Q: How can a binder grip a site that mixes greasy side chains, exposed strand backbone and the charges of a neighboring helix? That is the problem posed by this type II toxin-antitoxin system RelE/ParE family toxin from Hyphomicrobiales.

The target sequence is: MIQRLAVVLSEGAIADLDSIVTHILDRGGSESVANSFVDRIKVRCGNIGNAPRGGRMRNDIVPGLRTVPFEHSAVIAYIVDDNFVHIVNIFYGGRDYETLMRDGGSSEAS

The starting nanobody is: EVQLVESGGGLVQPGGSLRLSCAASGFSFDDMDQIGWVRRAPGKGEELVAYDNPVLWSTDYADSVKGRFTISADISKNTAYLQMNSLRVEDTAVYYCAKVQYTPGYVTMHWGQGTLVTVSS

Backbone model:
């Protein structure tokens, strides 16, 4: 049984979206390219709410963690509770997100 | 200190309308804030009623209130609203305004104190 949940973004996830824009611009990409990519990530984040338990369980990294890939370049990390899908982070560029998440994210909010 | 103060609750007959307000203090709402309304009926758990997520361009409502309730905000007044129309007895609950709390590394929800809505003939 699949039930839609509302999707919320943590401060860290919002900061990750901003960092992705900055990264694309710093590497010579246009604002149009950066905004389009981020907009598509946002659509994907919203769609997690349609199938909250559909993401890959990663209890081996952090209890309750789930992930979904995006366009082979990003990983959306989230947790599910009774009312919400909580987007915790969005990792871009093949970063070793498993190590970052095991450190608790305290030293770097990306 | 960050505070959310709900108001506008009261006793109303079935079919009636109420508008709940959620005034923020200690911070200012902006156009990217994720704000919602949660209710707790006597002896029941929390139910998400409405949630506005401008970051994702989405507004979500519980199936039980779709078409009857509308969430909105007025940034200039630092206030969020829940317009409740066609009220039913089962809408009786304490209603809480909720906002994502900006805490590095994890997600929490900040709540107000609640406002009681009683729908009764």
């Amino acid at each position: 049984m699949i039930q839609r949940l509302a999707v919320v973004l943590s401060e860290g996830a919002i900061a990750d979206l901003d960092s992705i824009v900055t990264h694309i611009l710093d590497r010579g990409g246009s604002e149009s390219v950066a905004n389009s990519f981020v907009d598509r990530i946002k659509v994907r984040c919203g769609n997690i709410g349609n199938a909250p338990r559909g993401g890959r369980m990663r209890n081996d990294i952090v209890p309750g963690l789930r992930t979904v890939p995006f366009e082979h370049s990003a990983v959306i990390a989230y947790i599910v509770d009774d009312n919400f899908v909580h987007i915790v982070n969005i990792f871009y560029g093949g970063r070793d997100y498993e190590t970052l998440m095991r450190d608790g994210g305290s030293s770097e909010a990306s | 200190e960050v505070q959310l103060v709900e108001s506008g609750g009261g006793l109303v007959q079935p079919g009636g309308s109420l508008r709940l307000s959620c005034a923020a203090s200690g911070f200012s709402f902006d156009d990217m804030d994720q704000i919602g309304w949660v209710r707790r009926a006597p002896g029941k758990g929390e139910e998400l009623v409405a949630y506005d997520n401008p970051v994702l361009w989405s507004t979500d409502y519980a199936d039980s209130v779709k078409g009857r309730f509308t969430i909105s905000a007025d940034i200039s007044k630092n206030t969020a609203y829940l317009q409740m129309n066609s009220l039913r007895v089962e809408d009786t609950a304490v209603y809480y305004c909720a906002k994502v709390q900006y805490t590095p590394g994890y997600v929490t929800m900040h709540w107000g104190q609640g406002t009681l809505v009683t729908v009764s003939s």

A: It has to cover nonpolar surface while giving partners to the polar groups it buries. Every structure and outcome here is computed, and none rests on a binding measurement. Numbering runs sequentially along each chain, without an antibody scheme. Each step edits the template, meaning the best nanobody so far.

Q: What do N53S, P54Q and L56I do in CDR2?

A: N53 hydrogen-bonds to the backbone of target V7, P54 has no lasting contact, and L56 rests on target V7, L9, K42 and C45. Predicted affinity rises, and all three edits enter the template. S53 only grazes V7 and I56 leaves C45, but binder S58 gains a hydrogen bond to target R4, which may offset those losses.

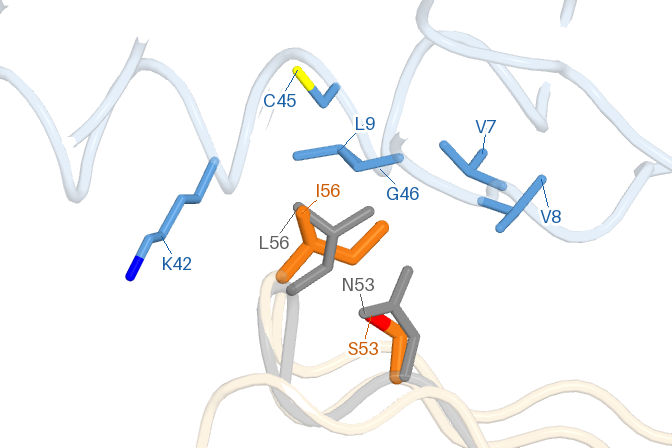
L56I and N53S near target V7, L9 and K42, with old side chains gray, new ones orange and target residues blue. In every panel, a dashed line is a polar contact in that particular model; the text follows the consensus of the predictions, so the two can differ.

Q: How about Q34V, W57N and Q101N?

A: Q34 in CDR1 touches target V8 and bonds to the L9 backbone, W57 in CDR2 lies against target D39 and K42, and Q101 in CDR3 has no regular partner. The step is computed to be strongly unfavorable. No reliable pose emerges, though valine cannot make the hydrogen bond and asparagine offers less surface than tryptophan.

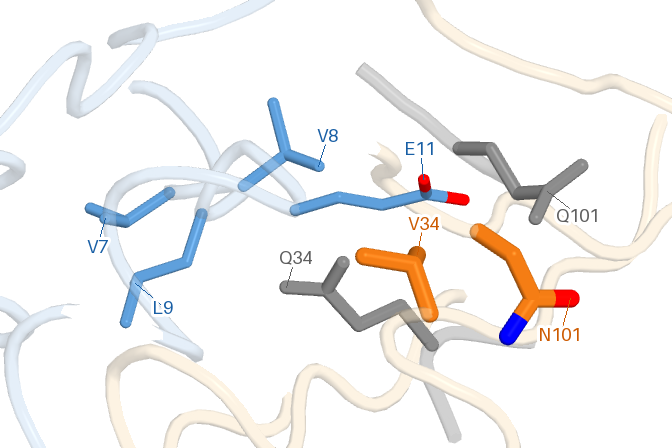
Q34V and Q101N overlaid on the template pose, near target V8, L9 and E11.

Q: And M32D, W57K and T103A?

A: M32 in CDR1 brushes target I14, W57 covers target D39 and K42, and T103 in CDR3 sits free. Predicted affinity falls. D32 still brushes I14 and A103 stays free, while K57 loses hold of the helix. The missing indole is the likeliest cause, though it is not isolated.

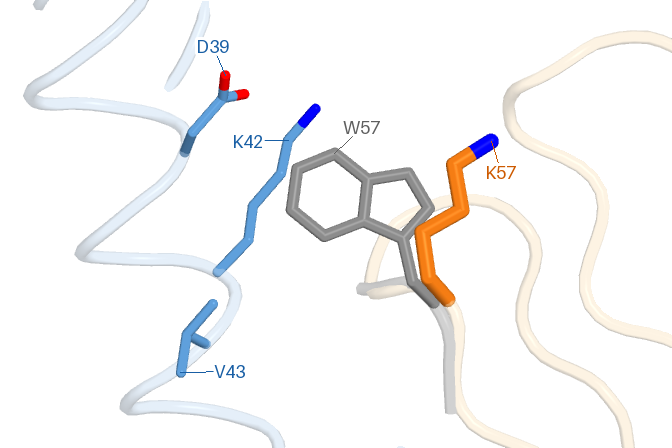
W57K beside target D39, K42 and V43.

Q: What follows from Y51R, V100L and Y102F?

A: Y51 in CDR2 contacts target A6 and F84. In CDR3, V100 skims target V8 and F84, and Y102 meets target S10 and H86. The variant is far inferior by the score, and its placement is uncertain. Putting arginine's charge on a nonpolar patch is a plausible cost.

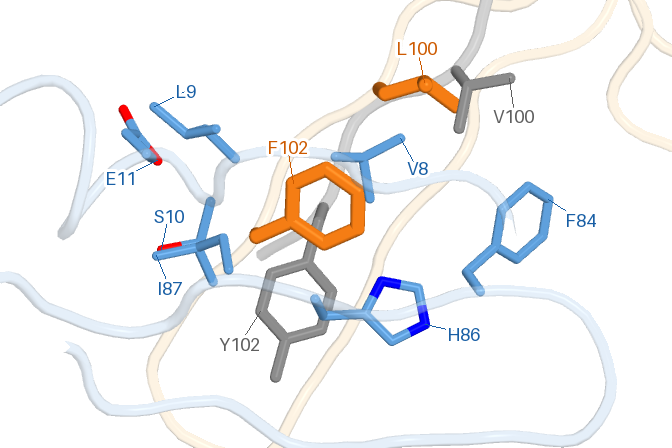
Y102F and V100L near target V8, S10, F84 and H86.

Q: What does I56L do alone?

A: I56 nestles against target V7, L9 and K42. With leucine, predicted affinity is lower, so isoleucine stays. L56 reaches the same residues, but the bond from binder S58 to target R4 disappears. Isoleucine branches closer to the backbone and may seat the loop better.

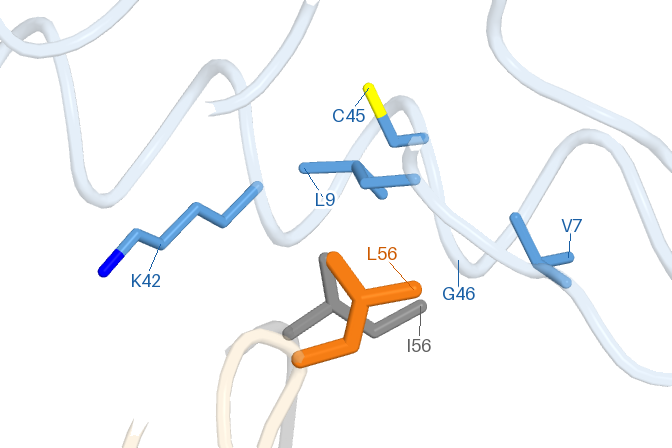
I56L beside target V7, L9 and K42.

Q: What about Y51F, S53N and T103I?

A: Y51 sits on target A6 and F84, S53 grazes target V7, and T103 has no partner. This combination is computed to be favorable and becomes the template. F51 adds target V8, I103 remains free, and N53 regains the V7 backbone bond. Asparagine's longer reach probably helps, although the edits share the credit.

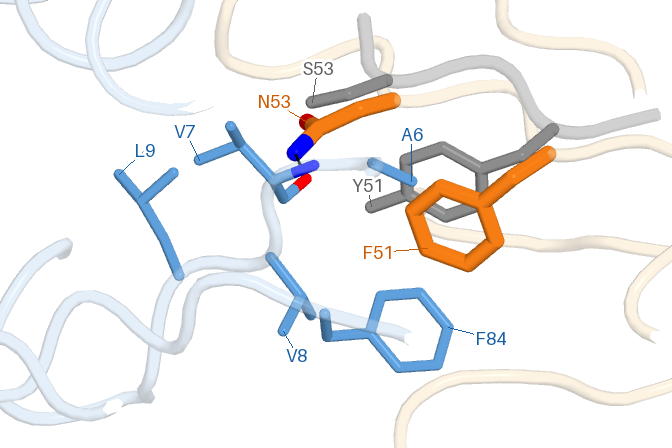
Y51F and S53N near target A6, V7, V8 and F84.

Q: How does N53L fare?

A: The N53 amide bonds to the backbone of target V7. Predicted affinity falls sharply, leaving no dependable pose. Leucine is similar in size but its side chain cannot hydrogen-bond, which suggests that this backbone needs a polar neighbor.

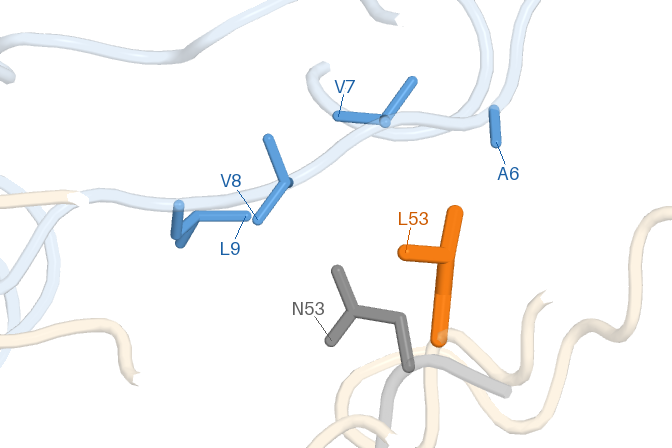
N53L overlaid on the template pose, near target V7 and V8.

Q: And F51Y, I56L and V107E together?

A: F51 covers target A6, V8 and F84, I56 meets target V7, L9 and K42, and V107 in CDR3 touches target S10. The result is inferior by the score. Y51 leaves F84 and bonds to the V7 backbone, L56 adds target C45, and E107 disengages. Binder V55 shifts from target I14 to L9 and loses its backbone bond to K42. Leucine was costly alone, so it may contribute here.

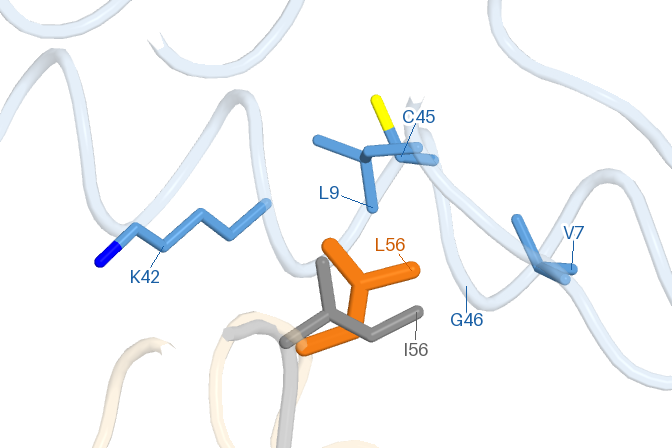
I56L among target V7, L9, K42 and C45.

Q: What happens with I56N, Y102I and V107H?

A: I56 lies on target V7, L9 and K42, Y102 on target S10 and E11, and V107 on S10. Predicted affinity is much lower. I102 touches S10, both it and H107 reach target H86, and H107 bonds to target D81. However, N56 touches only target K42 and G46, and the lost nonpolar packing on the strand probably outweighs those gains.

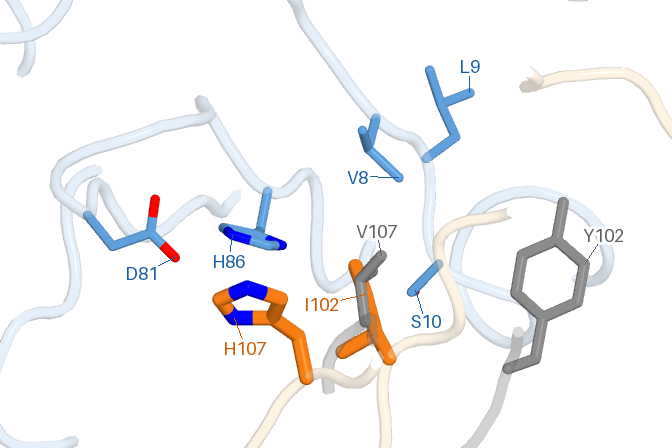
Y102I and V107H near target S10, D81 and H86, with the template overlaid on the new pose.

Q: What of N53L, V55I and G105R?

A: N53 bonds to target V7, V55 in CDR2 touches target I14 and bonds through its backbone to K42, and G105 in CDR3 has no stable contact. The step is computed to be very unfavorable, with no trustworthy pose. N53L alone does comparable harm, so little can be inferred about its companions.

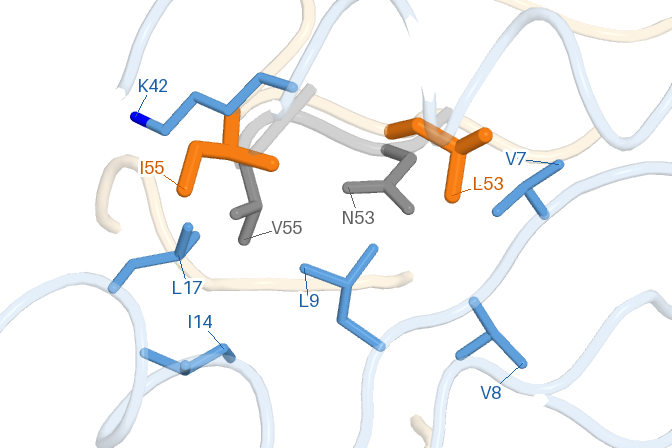
V55I and N53L overlaid on the template pose, near target V7, I14 and K42.

Q: And Y102F by itself?

A: Y102 leans on target S10 and E11. Predicted affinity is about the same, and the template keeps tyrosine. F102 retains S10 alone, implying that the hydroxyl and the E11 contact add little here.

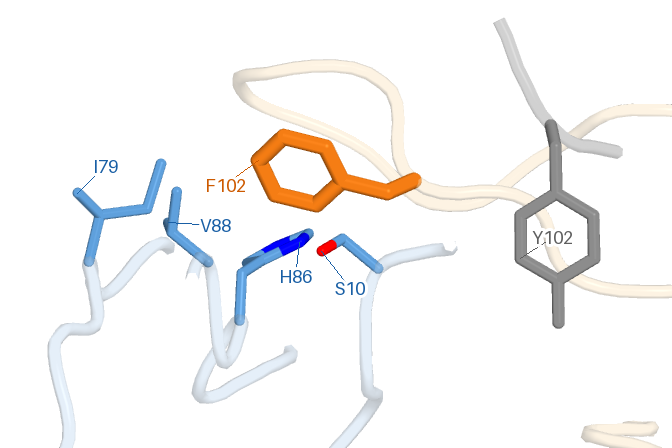
Y102F near target S10 and H86, with the template overlaid on the new pose.

Q: What comes of Q34I, N53D and V107L?

A: Q34 touches target V8 and L9 and bonds to the L9 backbone, N53 bonds to that of V7, and V107 meets target S10. The variant is markedly inferior by the score and cannot be placed with confidence. Neither isoleucine nor charged aspartate has a side-chain hydrogen-bond donor, so both links to the strand may be lost.

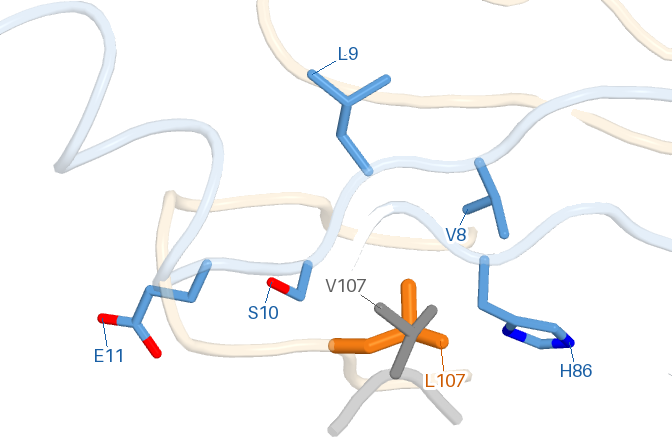
V107L overlaid on the template pose, near target V8, S10 and H86.

Q: How do Q34W, I56S and V100M compare?

A: Q34 bonds to target L9, I56 covers target V7, L9 and K42, and V100 touches target V8. Predicted affinity falls steeply, and the pose is unresolved. Tryptophan may crowd the strand, while serine would leave nonpolar surface uncovered.

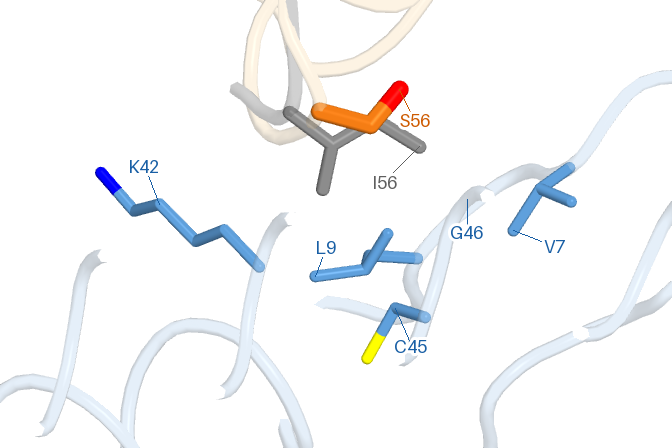
I56S overlaid on the template pose, near target V7, L9 and K42.

Q: What does F51Y do on its own?

A: F51 rests on target A6, V8 and F84. Tyrosine is superior by the score and joins the template. It keeps those contacts, while binder W57 gains target V43 and binder V100 gains F84. Binder V55 loosens from target I14 and K42, and binder Y102 leaves target E11. The hydroxyl shows no hydrogen bond, so the contacts give no clear explanation, though the binder may settle differently.

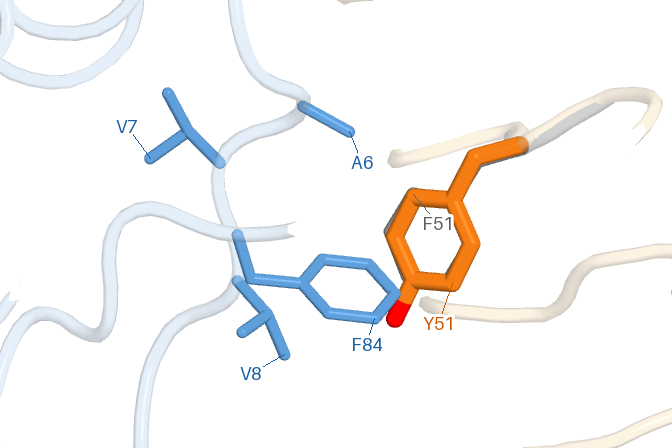
F51Y beside target A6, V8 and F84.

Q: What about Q34Y, S58D and V107Y?

A: Q34 bonds to target L9, S58 in CDR2 bonds to target R4, and V107 now just brushes target H86. Predicted affinity is far lower, with no convincing pose. Aspartate could in principle pair with R4, so suspicion falls more on the bulky rings, especially the one replacing Q34.

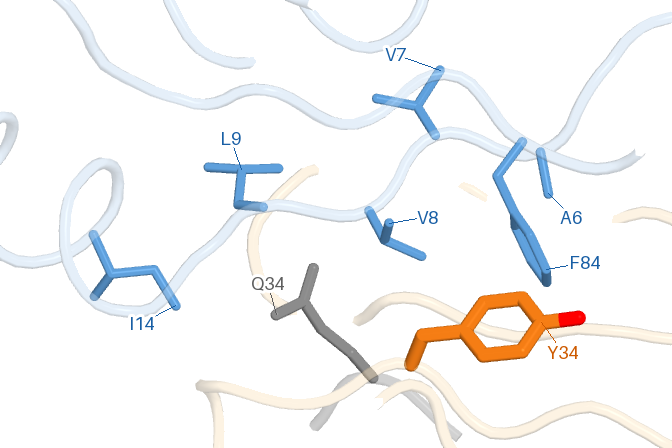
Q34Y near target V7, V8 and L9.

Q: And N53S, I56L and M109I?

A: N53 bonds to target V7, I56 contacts target V7, L9 and K42, and M109 in CDR3 skims target F84. The set is computed to be highly unfavorable, and its geometry is uncertain. Serine probably forfeits the backbone bond and leucine was costly before, but an earlier template tolerated S53, so M109I or the combination may matter too.

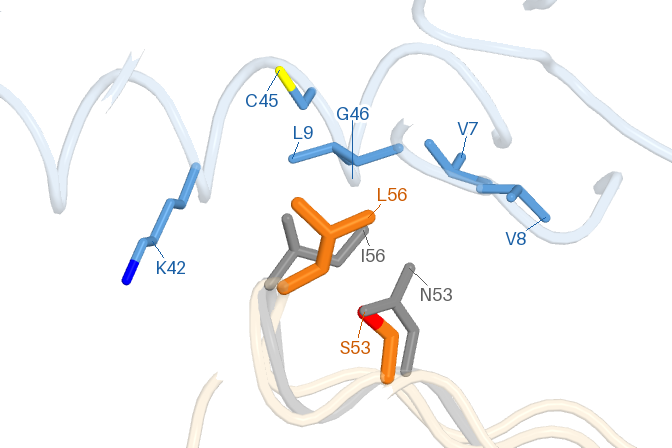
I56L and N53S near target V7, L9 and K42.

Q: What is the effect of Y51T, V55W and Y102L?

A: Y51 spans target A6, V8 and F84, V55 grazes target L9, I14 and K42, and Y102 touches target S10 and bonds to H86. Predicted affinity falls a long way. W55 lies on L9 and I14, L102 meets S10 and H86 without the bond, and T51 reaches only A6. Binder V107 replaces V100 against F84. Losing the ring at 51 is a likely cost, though the edits cannot be separated.

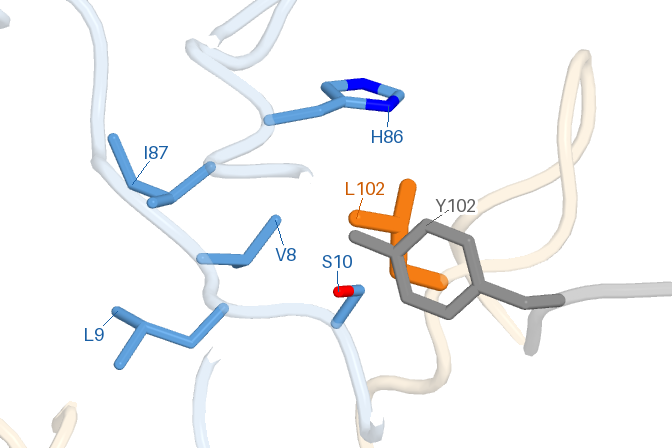
Y102L beside target S10 and H86.

Q: How does Q101T fare?

A: Q101 has no persistent contact with the target. The variant is level by the score, and the template stands. T101 finds no partner either, which probably explains the indifference.

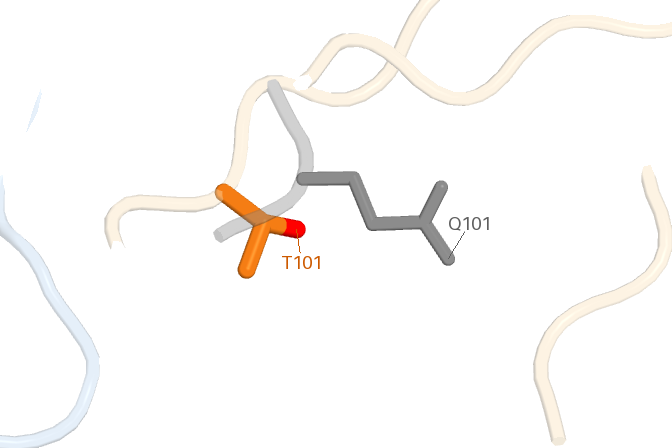
Q101T, with no target residue close enough to draw.

Q: Which design ranks highest overall?

A: It is the template that emerges from the lone F51Y edit, and its predicted affinity is much higher than the start's. Positions 51 and 53 end as they began, so its net edits are P54Q, L56I and T103I. Of these, only position 56 is compared in isolation.

Its sequence is: EVQLVESGGGLVQPGGSLRLSCAASGFSFDDMDQIGWVRRAPGKGEELVAYDNQVIWSTDYADSVKGRFTISADISKNTAYLQMNSLRVEDTAVYYCAKVQYIPGYVTMHWGQGTLVTVSS

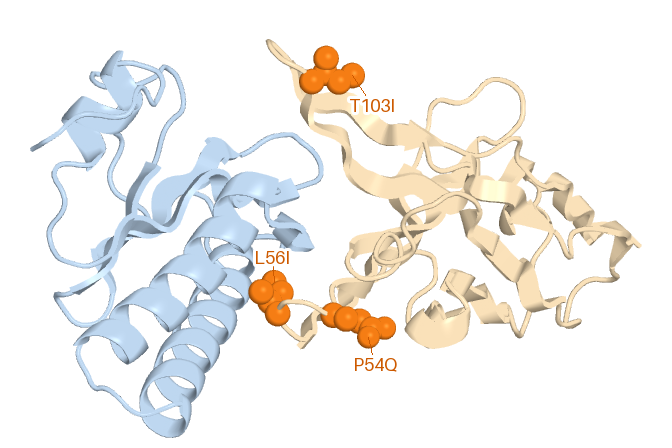
The final complex, with the target pale blue, the binder pale orange and side chains that differ from the start as orange spheres.

Q: So what does this target want from a binder?

A: The predictions favor amides at binder Q34 and N53, bonding to the backbone of target L9 and V7, with the more direct evidence for N53. Around them, they favor tyrosine at 51 over target A6, V8 and F84, isoleucine at 56 between strand and helix, and tryptophan at 57 against target D39, K42 and V43. Binder S58 and D60 give target R4 a hydrogen bond and a salt bridge, while binder L48 and V100 help cover F84, though none of these four is varied alone.

Binder position 101 accepts threonine and 102 accepts phenylalanine. The predictions argue against replacing either amide with a nonpolar or bulky group, and against small polar or charged side chains at 51, 56 and 57, although most of those warnings come from grouped edits.